Reshaping a nanobody against holo-[acyl-carrier-protein] synthase

A tryptophan sits on a helix of holo-[acyl-carrier-protein] synthase, with an arginine one turn away and a patch of nonpolar side chains alongside. This site, on a protein from the PVC group of bacteria, is the target for a 117-residue nanobody. Every structure and binding outcome here is a computational estimate, and none has been measured.

Target sequence: MKGRGIRGIGIDLVENDRMEAVIERWGARFKDKVFSPAEQAYCDSKGFPAQHYAGRFAIKEAVTKALGTGMGPLVAWRDIEVERDENTGAPSVRLSPRVRRMIGSGEILVSLSHTRRYAVAQALWIAPASRQRGGSRN

Starting nanobody: EVQLVESGGGLVQPGGSLRLSCVGSGRTSFILYTGWYRQAPGQEPEFLARIVFDGSTNYADSVKGRFTISRDLAKSTVYLQMDYLKPEDTAVYYCNAFSLVEPGEAWGQGTQVTVSS

The predicted pose of the binder on its target:
């Protein structure tokens, strides 16, 4: 983040048991609206799928808060795909082309933590690096 | 916390129309559904309509064909279009919402609808 400003921050907290109840009640109707097939495959492979669904949900909410849009016509649930770094296990997001256009060369950084009861996620929107051509600081 | 404010109620003649609005604010999260209920004095609350997060709708038989629920996600608003109103539609109308983040349902304060000559 050298020479780059923070454009926004978001945080979200989700109860794992509420996520479990929602998935039980609504099933594929809910899962398909919010999560990609890849995200579902990952979460469903875990011993407590609801915890991992809650984590991805919290990340998506936190991202929309960092962008200042909330979920809606500008940013939909499927515009944000949560990925896992193979080497570190750390979460990251892949943004749809339309959301990518909103932030240009900026970045979205995310972090996730959870307990038995809760998942909490944080997102930072990092501005593009300052331009060197014609810039005032170098 | 989700906060809900209803508006659009009033006095209307039989056969008339009104559009109620339910505006949400505060900490918004995934809203699983938003619905409308009404209560006349001395009566139990009556379910009218619900819009679910995937856009699907459910209606009570008593209002099916006359009432239409819809939403504008950009404005965080859910509408109840009420057509061909009858005197028996007179009641206080409440919206509610159920979200993933907050325990229980959030309720508005209600808006009065009176259908009278």
């Amino acid at each position: 983040m050298k020479g780059r400003g923070i454009r926004g921050i978001g945080i979200d907290l989700v109860e794992n048991d509420r996520m479990e109840a929602v998935i039980e009640r609504w099933g594929a109707r809910f899962k398909d609206k919010v999560f990609s097939p890849a995200e579902q495959a990952y979460c469903d492979s875990k011993g407590f799928p609801a915890q991992h669904y809650a984590g991805r949900f919290a990340i998506k909410e936190a991202v929309t808060k960092a962008l200042g849009t909330g979920m809606g016509p500008l940013v939909a649930w499927r515009d944000i795909e949560v990925e896992r770094d193979e080497n570190t296990g750390a979460p990251s997001v892949r943004l749809s082309p339309r959301v990518r256009r909103m932030i240009g060369s900026g970045e979205i950084l995310v972090s996730l933590s959870h307990t038995r009861r809760y998942a909490v996620a944080q997102a930072l929107w990092i501005a593009p690096a300052s331009r060197q051509r014609g810039g005032s600081r170098n | 916390e989700v906060q809900l404010v209803e508006s659009g109620g009033g006095l209307v003649q039989p056969g008339g129309s009104l559009r109620l609005s339910c505006v949400g604010s505060g900490r918004t999260s995934f809203i699983l559904y938003t619905g409308w209920y009404r209560q006349a004095p001395g009566q139990e609350p009556e379910f009218l309509a619900r819009i679910v997060f995937d856009g699907s709708t459910n209606y009570a038989d008593s209002v099916k064909g006359r009432f239409t629920i819809s939403r504008d996600l950009a404005k965080s608003t859910v509408y109840l279009q009420m057509d061909y109103l009858k005197p028996e539609d007179t009641a206080v109308y409440y919206c509610n919402a159920f979200s993933l983040v907050e325990p229980g349902e959030a309720w508005g304060q209600g808006t009065q609808v009176t259908v009278s000559s």

Residues are numbered sequentially along each chain, not by an antibody scheme. Each step mutates the running best, initially the starting nanobody, whose binding loops are CDR1, CDR2 and CDR3.

The first step pairs D54G in CDR2 with P103S in CDR3. Binder Asp54 forms a salt bridge with target Arg29, while Pro103 only grazes target Arg18. Does the variant bind less or more avidly than the running best? Far less avidly, by prediction, and it cannot be placed reliably on the target. Losing the salt bridge is a plausible cause, but both mutations could also loosen their loops, and their effects cannot be separated.

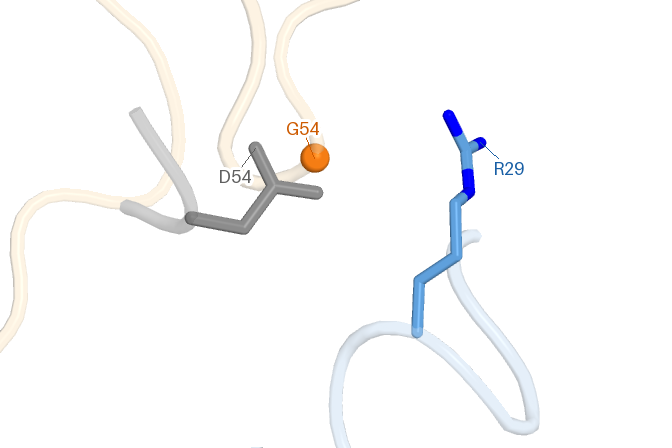
D54G beside target Arg29, with the old side chain in gray, the new in orange and target residues in blue. Dashes in these pictures mark polar contacts in a single prediction; the text follows the consensus of the predictions, so the two can differ.

Binder Phe53, in CDR2, nestles among target Trp26, Arg29, Phe30 and Lys33. Does F53Y gain or lose affinity? It loses a great deal of predicted affinity, and no dependable binding arrangement emerges. Tyrosine adds only a hydroxyl, which suggests that this niche lacks either the room or a hydrogen-bond partner for a polar tip.

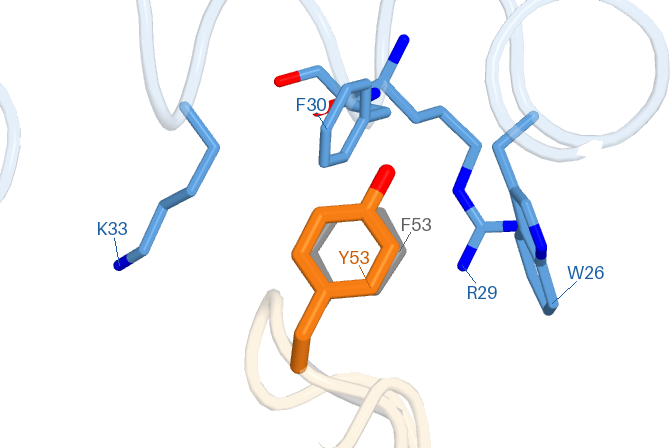
F53Y laid onto the earlier pose, among target Trp26, Arg29, Phe30 and Lys33.

The binder has its own Phe30, in CDR1, resting against target Phe30, Val34, Phe57 and Trp77. Does F30H, together with D54G at the salt bridge to Arg29, leave binding intact? No, modelled binding is severely impaired, and the nanobody's position becomes uncertain. Histidine is probably too polar for such oily surroundings, although the missing aspartate could also account for the result.

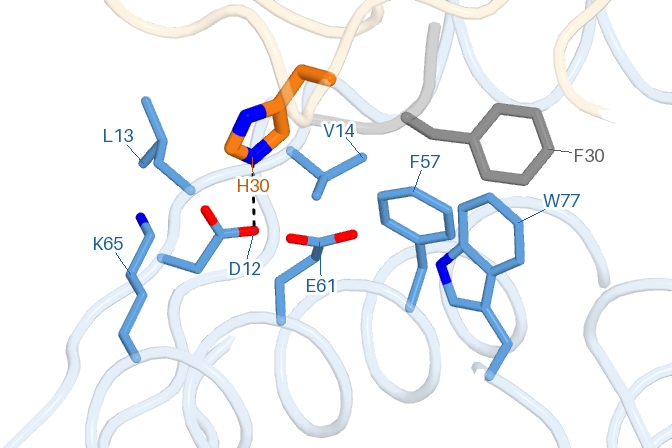
F30H with nearby target residues, including Phe57, Glu61 and Trp77.

F30Y alone keeps a six-membered aromatic ring at that nonpolar cluster. Is it likely to make the binder stickier? No, it is predicted to be far less sticky, with no convincing fit to the target. Burying a hydroxyl means stripping away its water, a cost these neighbors may be unable to repay.

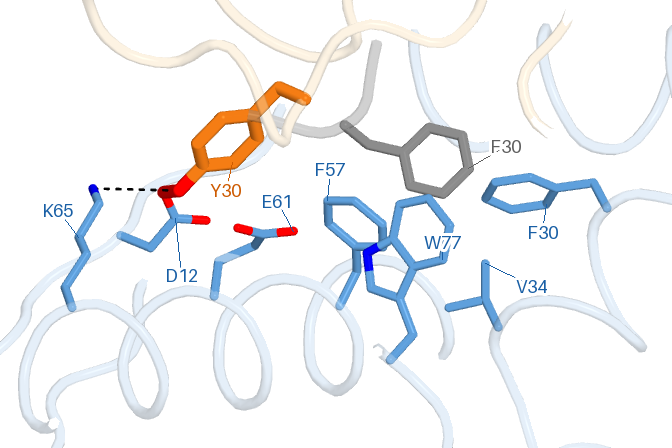
F30Y near target Phe30, Val34, Phe57 and Trp77.

The next step combines S29A, at a CDR1 serine that hydrogen-bonds to target Glu61, with D54Q, at the partner of target Arg29. Can you tell whether the variant loses or gains affinity? Computed affinity drops sharply, and the complex is too uncertain to read contacts from. Alanine lacks the hydroxyl and glutamine lacks the charge, so either loss could be responsible. The starting nanobody remains the running best.

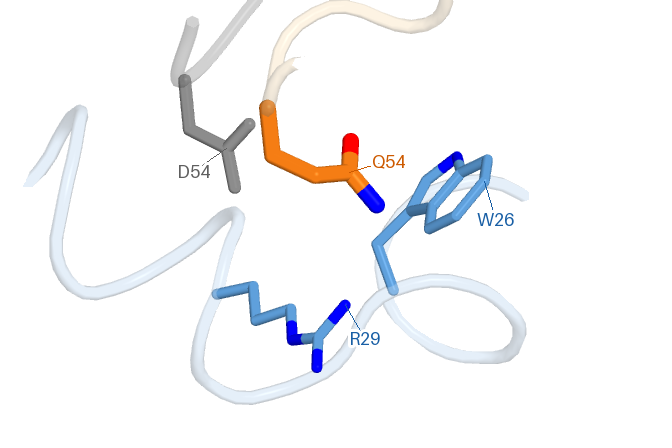
D54Q beside target Trp26 and Arg29.

Binder Ser56, in CDR2, hydrogen-bonds to target Arg29, and S56I replaces it with a branched hydrocarbon. How would you expect affinity to compare with the running best? The variant gains predicted affinity, and S56I is carried forward. Ile56 merely brushes Arg29, so the contacts do not explain the gain, but the serine's hydrogen bond appears dispensable.

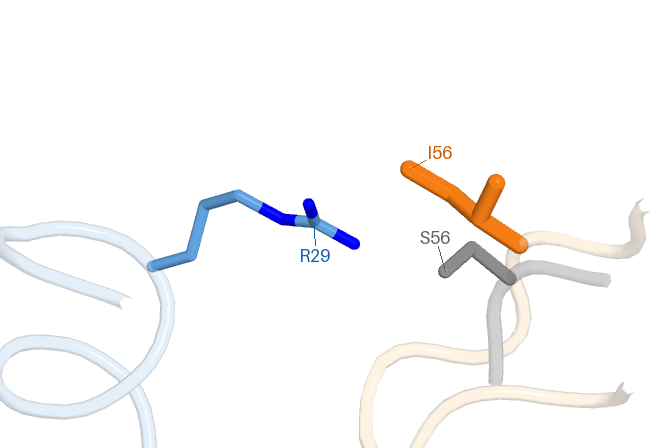
S56I beside target Arg29.

In this new running best, binder Ser29 makes only light contact with target Glu61, as does Gly104 of CDR3 with target Arg18. Does a variant with S29A and G104L bind less or more avidly? Much less avidly, the prediction says, and it finds no settled position. The serine hydroxyl may matter, or CDR3 may need glycine's flexibility; the pair cannot tell us which.

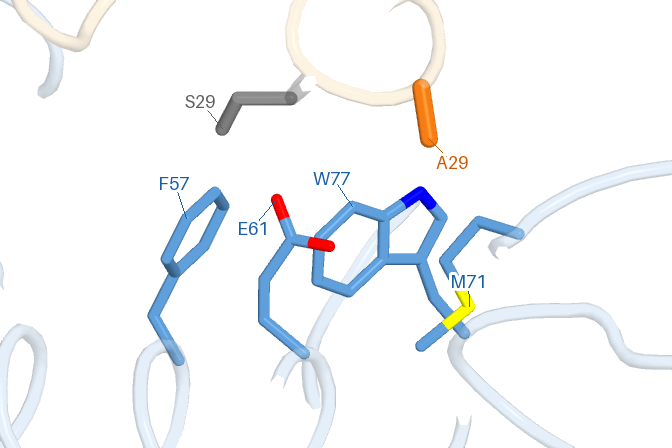
S29A laid onto the earlier pose, near target Phe57, Glu61, Met71 and Trp77.

Binder Phe98, in CDR3, just reaches target Arg18. Does F98Q, which trades the ring for a polar amide, gain or lose affinity? It makes a large predicted gain and joins the running best. Gln98 lightly touches target Arg18 and Arg25, too little to explain so large a change. Perhaps an amide suits this charged edge better, or helps the loop take a favorable shape.

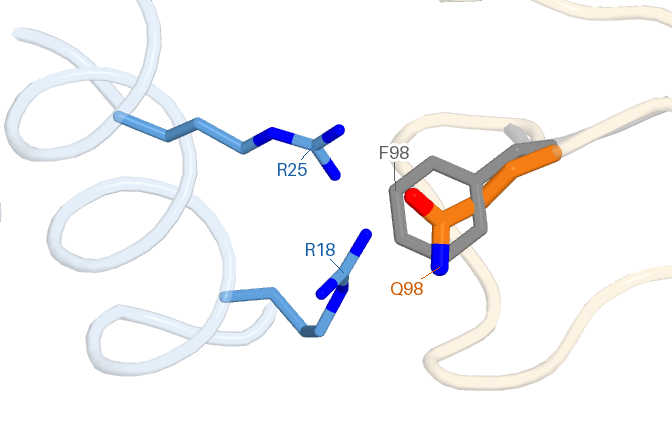
F98Q near target Arg18 and Arg25.

I56V trims one carbon from the binder isoleucine that skims target Arg29. Does it leave binding intact? Yes, modelled binding is essentially untouched, and the running best keeps Ile56. Valine makes the same glancing contact, so the extra carbon seems to contribute little.

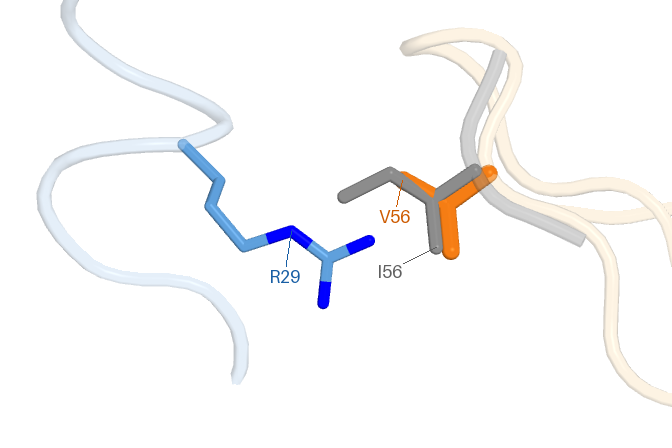
I56V beside target Arg29.

Binder Ser29 hydrogen-bonds to target Glu61 again in the running best. Is S29D likely to make the binder stickier? No, the prediction is for a less sticky binder, and serine stays. Asp29 still lies against Glu61, but brings its negative charge close to both that residue and target Asp12. Repulsion in place of a hydrogen bond is the likely cost.

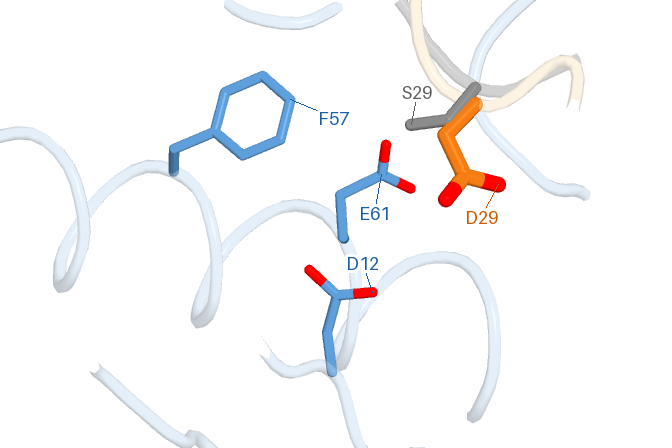
S29D near target Asp12, Phe57 and Glu61.

Now S29H and D54T change the binder's partners for target Glu61 and Arg29 together. Would you say the variant loses or gains affinity? It loses heavily in computed affinity, with no trustworthy placement on the target. Histidine may be too bulky for the serine's spot, and threonine cannot form a salt bridge, but neither effect is isolated.

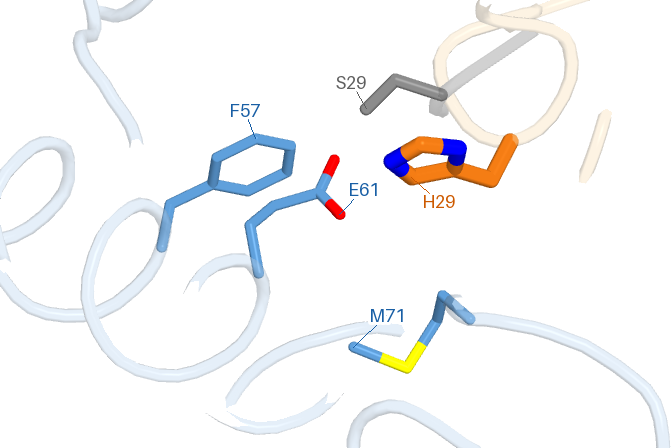
S29H laid onto the earlier pose, near target Phe57, Glu61 and Met71.

Binder Ser99, in CDR3, holds target Arg18 through a backbone hydrogen bond. Does S99K gain or lose affinity against the running best, and why? It loses predicted affinity and is set aside. The backbone bond survives, but the hydrogen bonds from binder Ser29 to target Glu61 and from the backbone of binder Glu102 to Arg18 disappear. Binder Arg50 also ends up near the like charge of target Arg25. The long, positive lysine seems to disturb the wider interface.

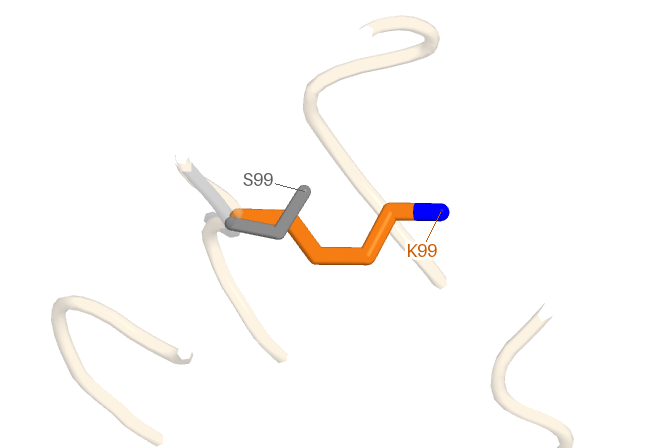
S99K, with no target residue close enough to be drawn.

Binder Leu32 in CDR1 leans on target Val22, and Val52 in CDR2 on target Trp26. Do L32W and V52Y together leave binding intact? No, they badly impair predicted binding, and no clear docking arrangement remains. Both add large rings where smaller side chains already meet the helix, so crowding at either position is a reasonable guess.

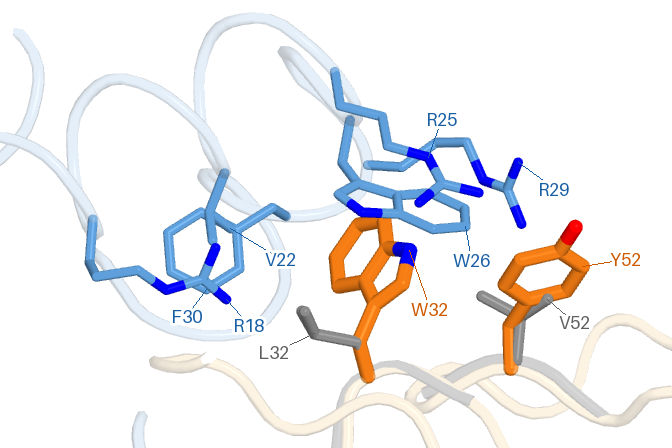
L32W and V52Y laid onto the earlier pose, near target residues including Val22, Arg25 and Trp26.

D54Y, on its own, puts an aromatic ring where the binder's aspartate pairs with target Arg29. Is the binder likely to be stickier? No, it is computed to be far less sticky, and its placement is unreliable. This time the loss belongs to position 54 alone. Glycine, glutamine and threonine also appear there only in poorly faring variants, consistent with a need for the negative charge.

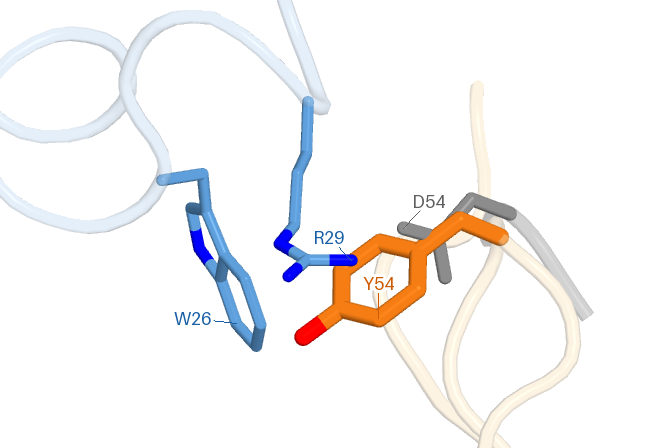
D54Y beside target Trp26 and Arg29.

Binder Gly55, in CDR2, has no lasting contact with the target, and Val101, in CDR3, only grazes target Arg18. Can you tell whether G55D with V101Y loses or gains affinity? The pair gains predicted affinity, and both mutations are carried forward. Tyr101 hydrogen-bonds to target Asp12 and lies against it and Phe57, while binder Arg27 gains a hydrogen bond to the backbone of target Leu13. Asp55 makes no consistent contact. The contacts point toward the tyrosine, but without separate variants neither mutation can take the credit.

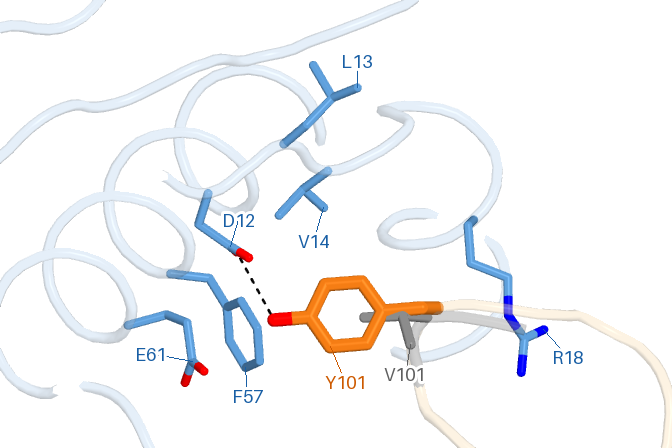
V101Y among target residues including Asp12, Leu13, Arg18 and Phe57.

With those mutations in place, binder Ile56 still just brushes target Arg29. Does I56V gain or lose affinity in this setting? Neither; predicted affinity is about the same, and isoleucine stays. Valine touches Arg29 just as lightly, again suggesting that either branched side chain serves.

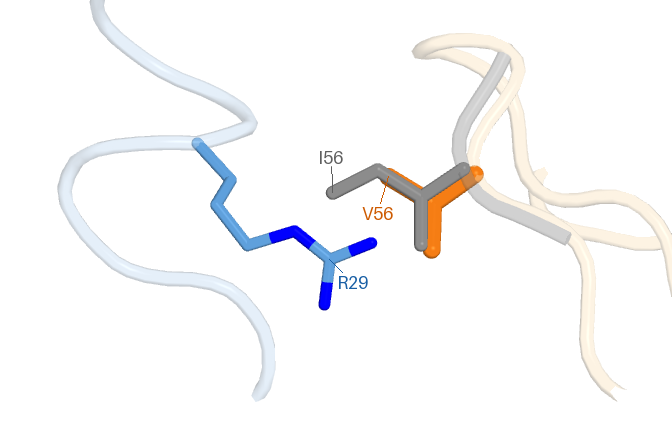
I56V next to target Arg29.

Binder Phe30 still sits against target Phe30, Val34, Phe57 and Trp77. Does F30Y bind less or more avidly than the present running best? Less avidly, by prediction, though the drop is smaller than in the starting nanobody. Tyr30 keeps the same neighbors, but binder Arg27 loses its bond to target Leu13, and Ala74 in the binder's framework loses contact with target Pro73. Accommodating the hydroxyl may shift the nanobody, and phenylalanine is retained.

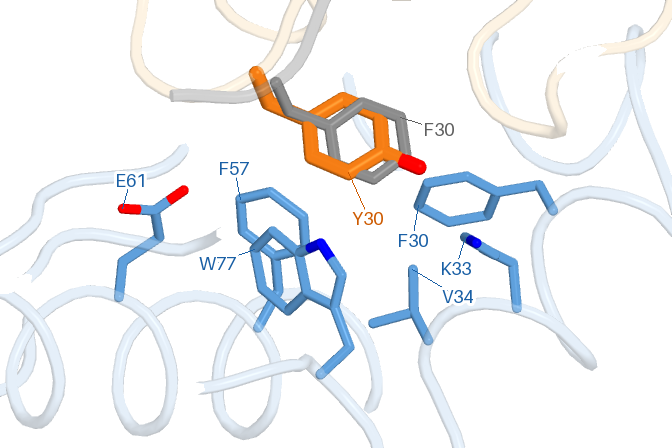
F30Y among target residues including Phe30, Val34, Phe57 and Trp77.

The best design overall carries G55D, S56I, F98Q and V101Y. It is predicted to bind far better than the starting nanobody, and its interface is modelled with confidence.

Final nanobody: EVQLVESGGGLVQPGGSLRLSCVGSGRTSFILYTGWYRQAPGQEPEFLARIVFDDITNYADSVKGRFTISRDLAKSTVYLQMDYLKPEDTAVYYCNAQSLYEPGEAWGQGTQVTVSS

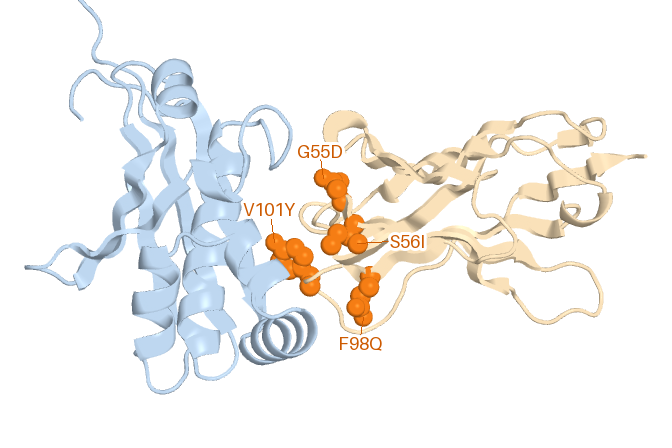
The final complex, with the target in pale blue, the binder in pale orange and side chains that differ from the start as orange spheres.

The predictions favor a binder built around phenylalanines at positions 30 and 53, the first in the cluster containing target Phe57 and Trp77, the second beside target Trp26. Binder Leu32, Tyr33, Val52 and Leu100 extend this nonpolar contact. Around it, they favor matched polar partners: Asp54 for target Arg29, a small hydroxyl at 29 for target Glu61, and CDR3 backbone bonds to target Arg18. In the final model, target Asp12 takes a salt bridge from Arg27 and a hydrogen bond from Tyr101, whose benefit is seen only together with Asp55. At the binder's edges, glutamine is preferred to phenylalanine at 98, and isoleucine or valine suits 56.

The predictions disfavor a hydroxyl on either central phenylalanine, a negative charge at 29, lysine at 99, replacing Asp54, and enlarging 32 and 52 together.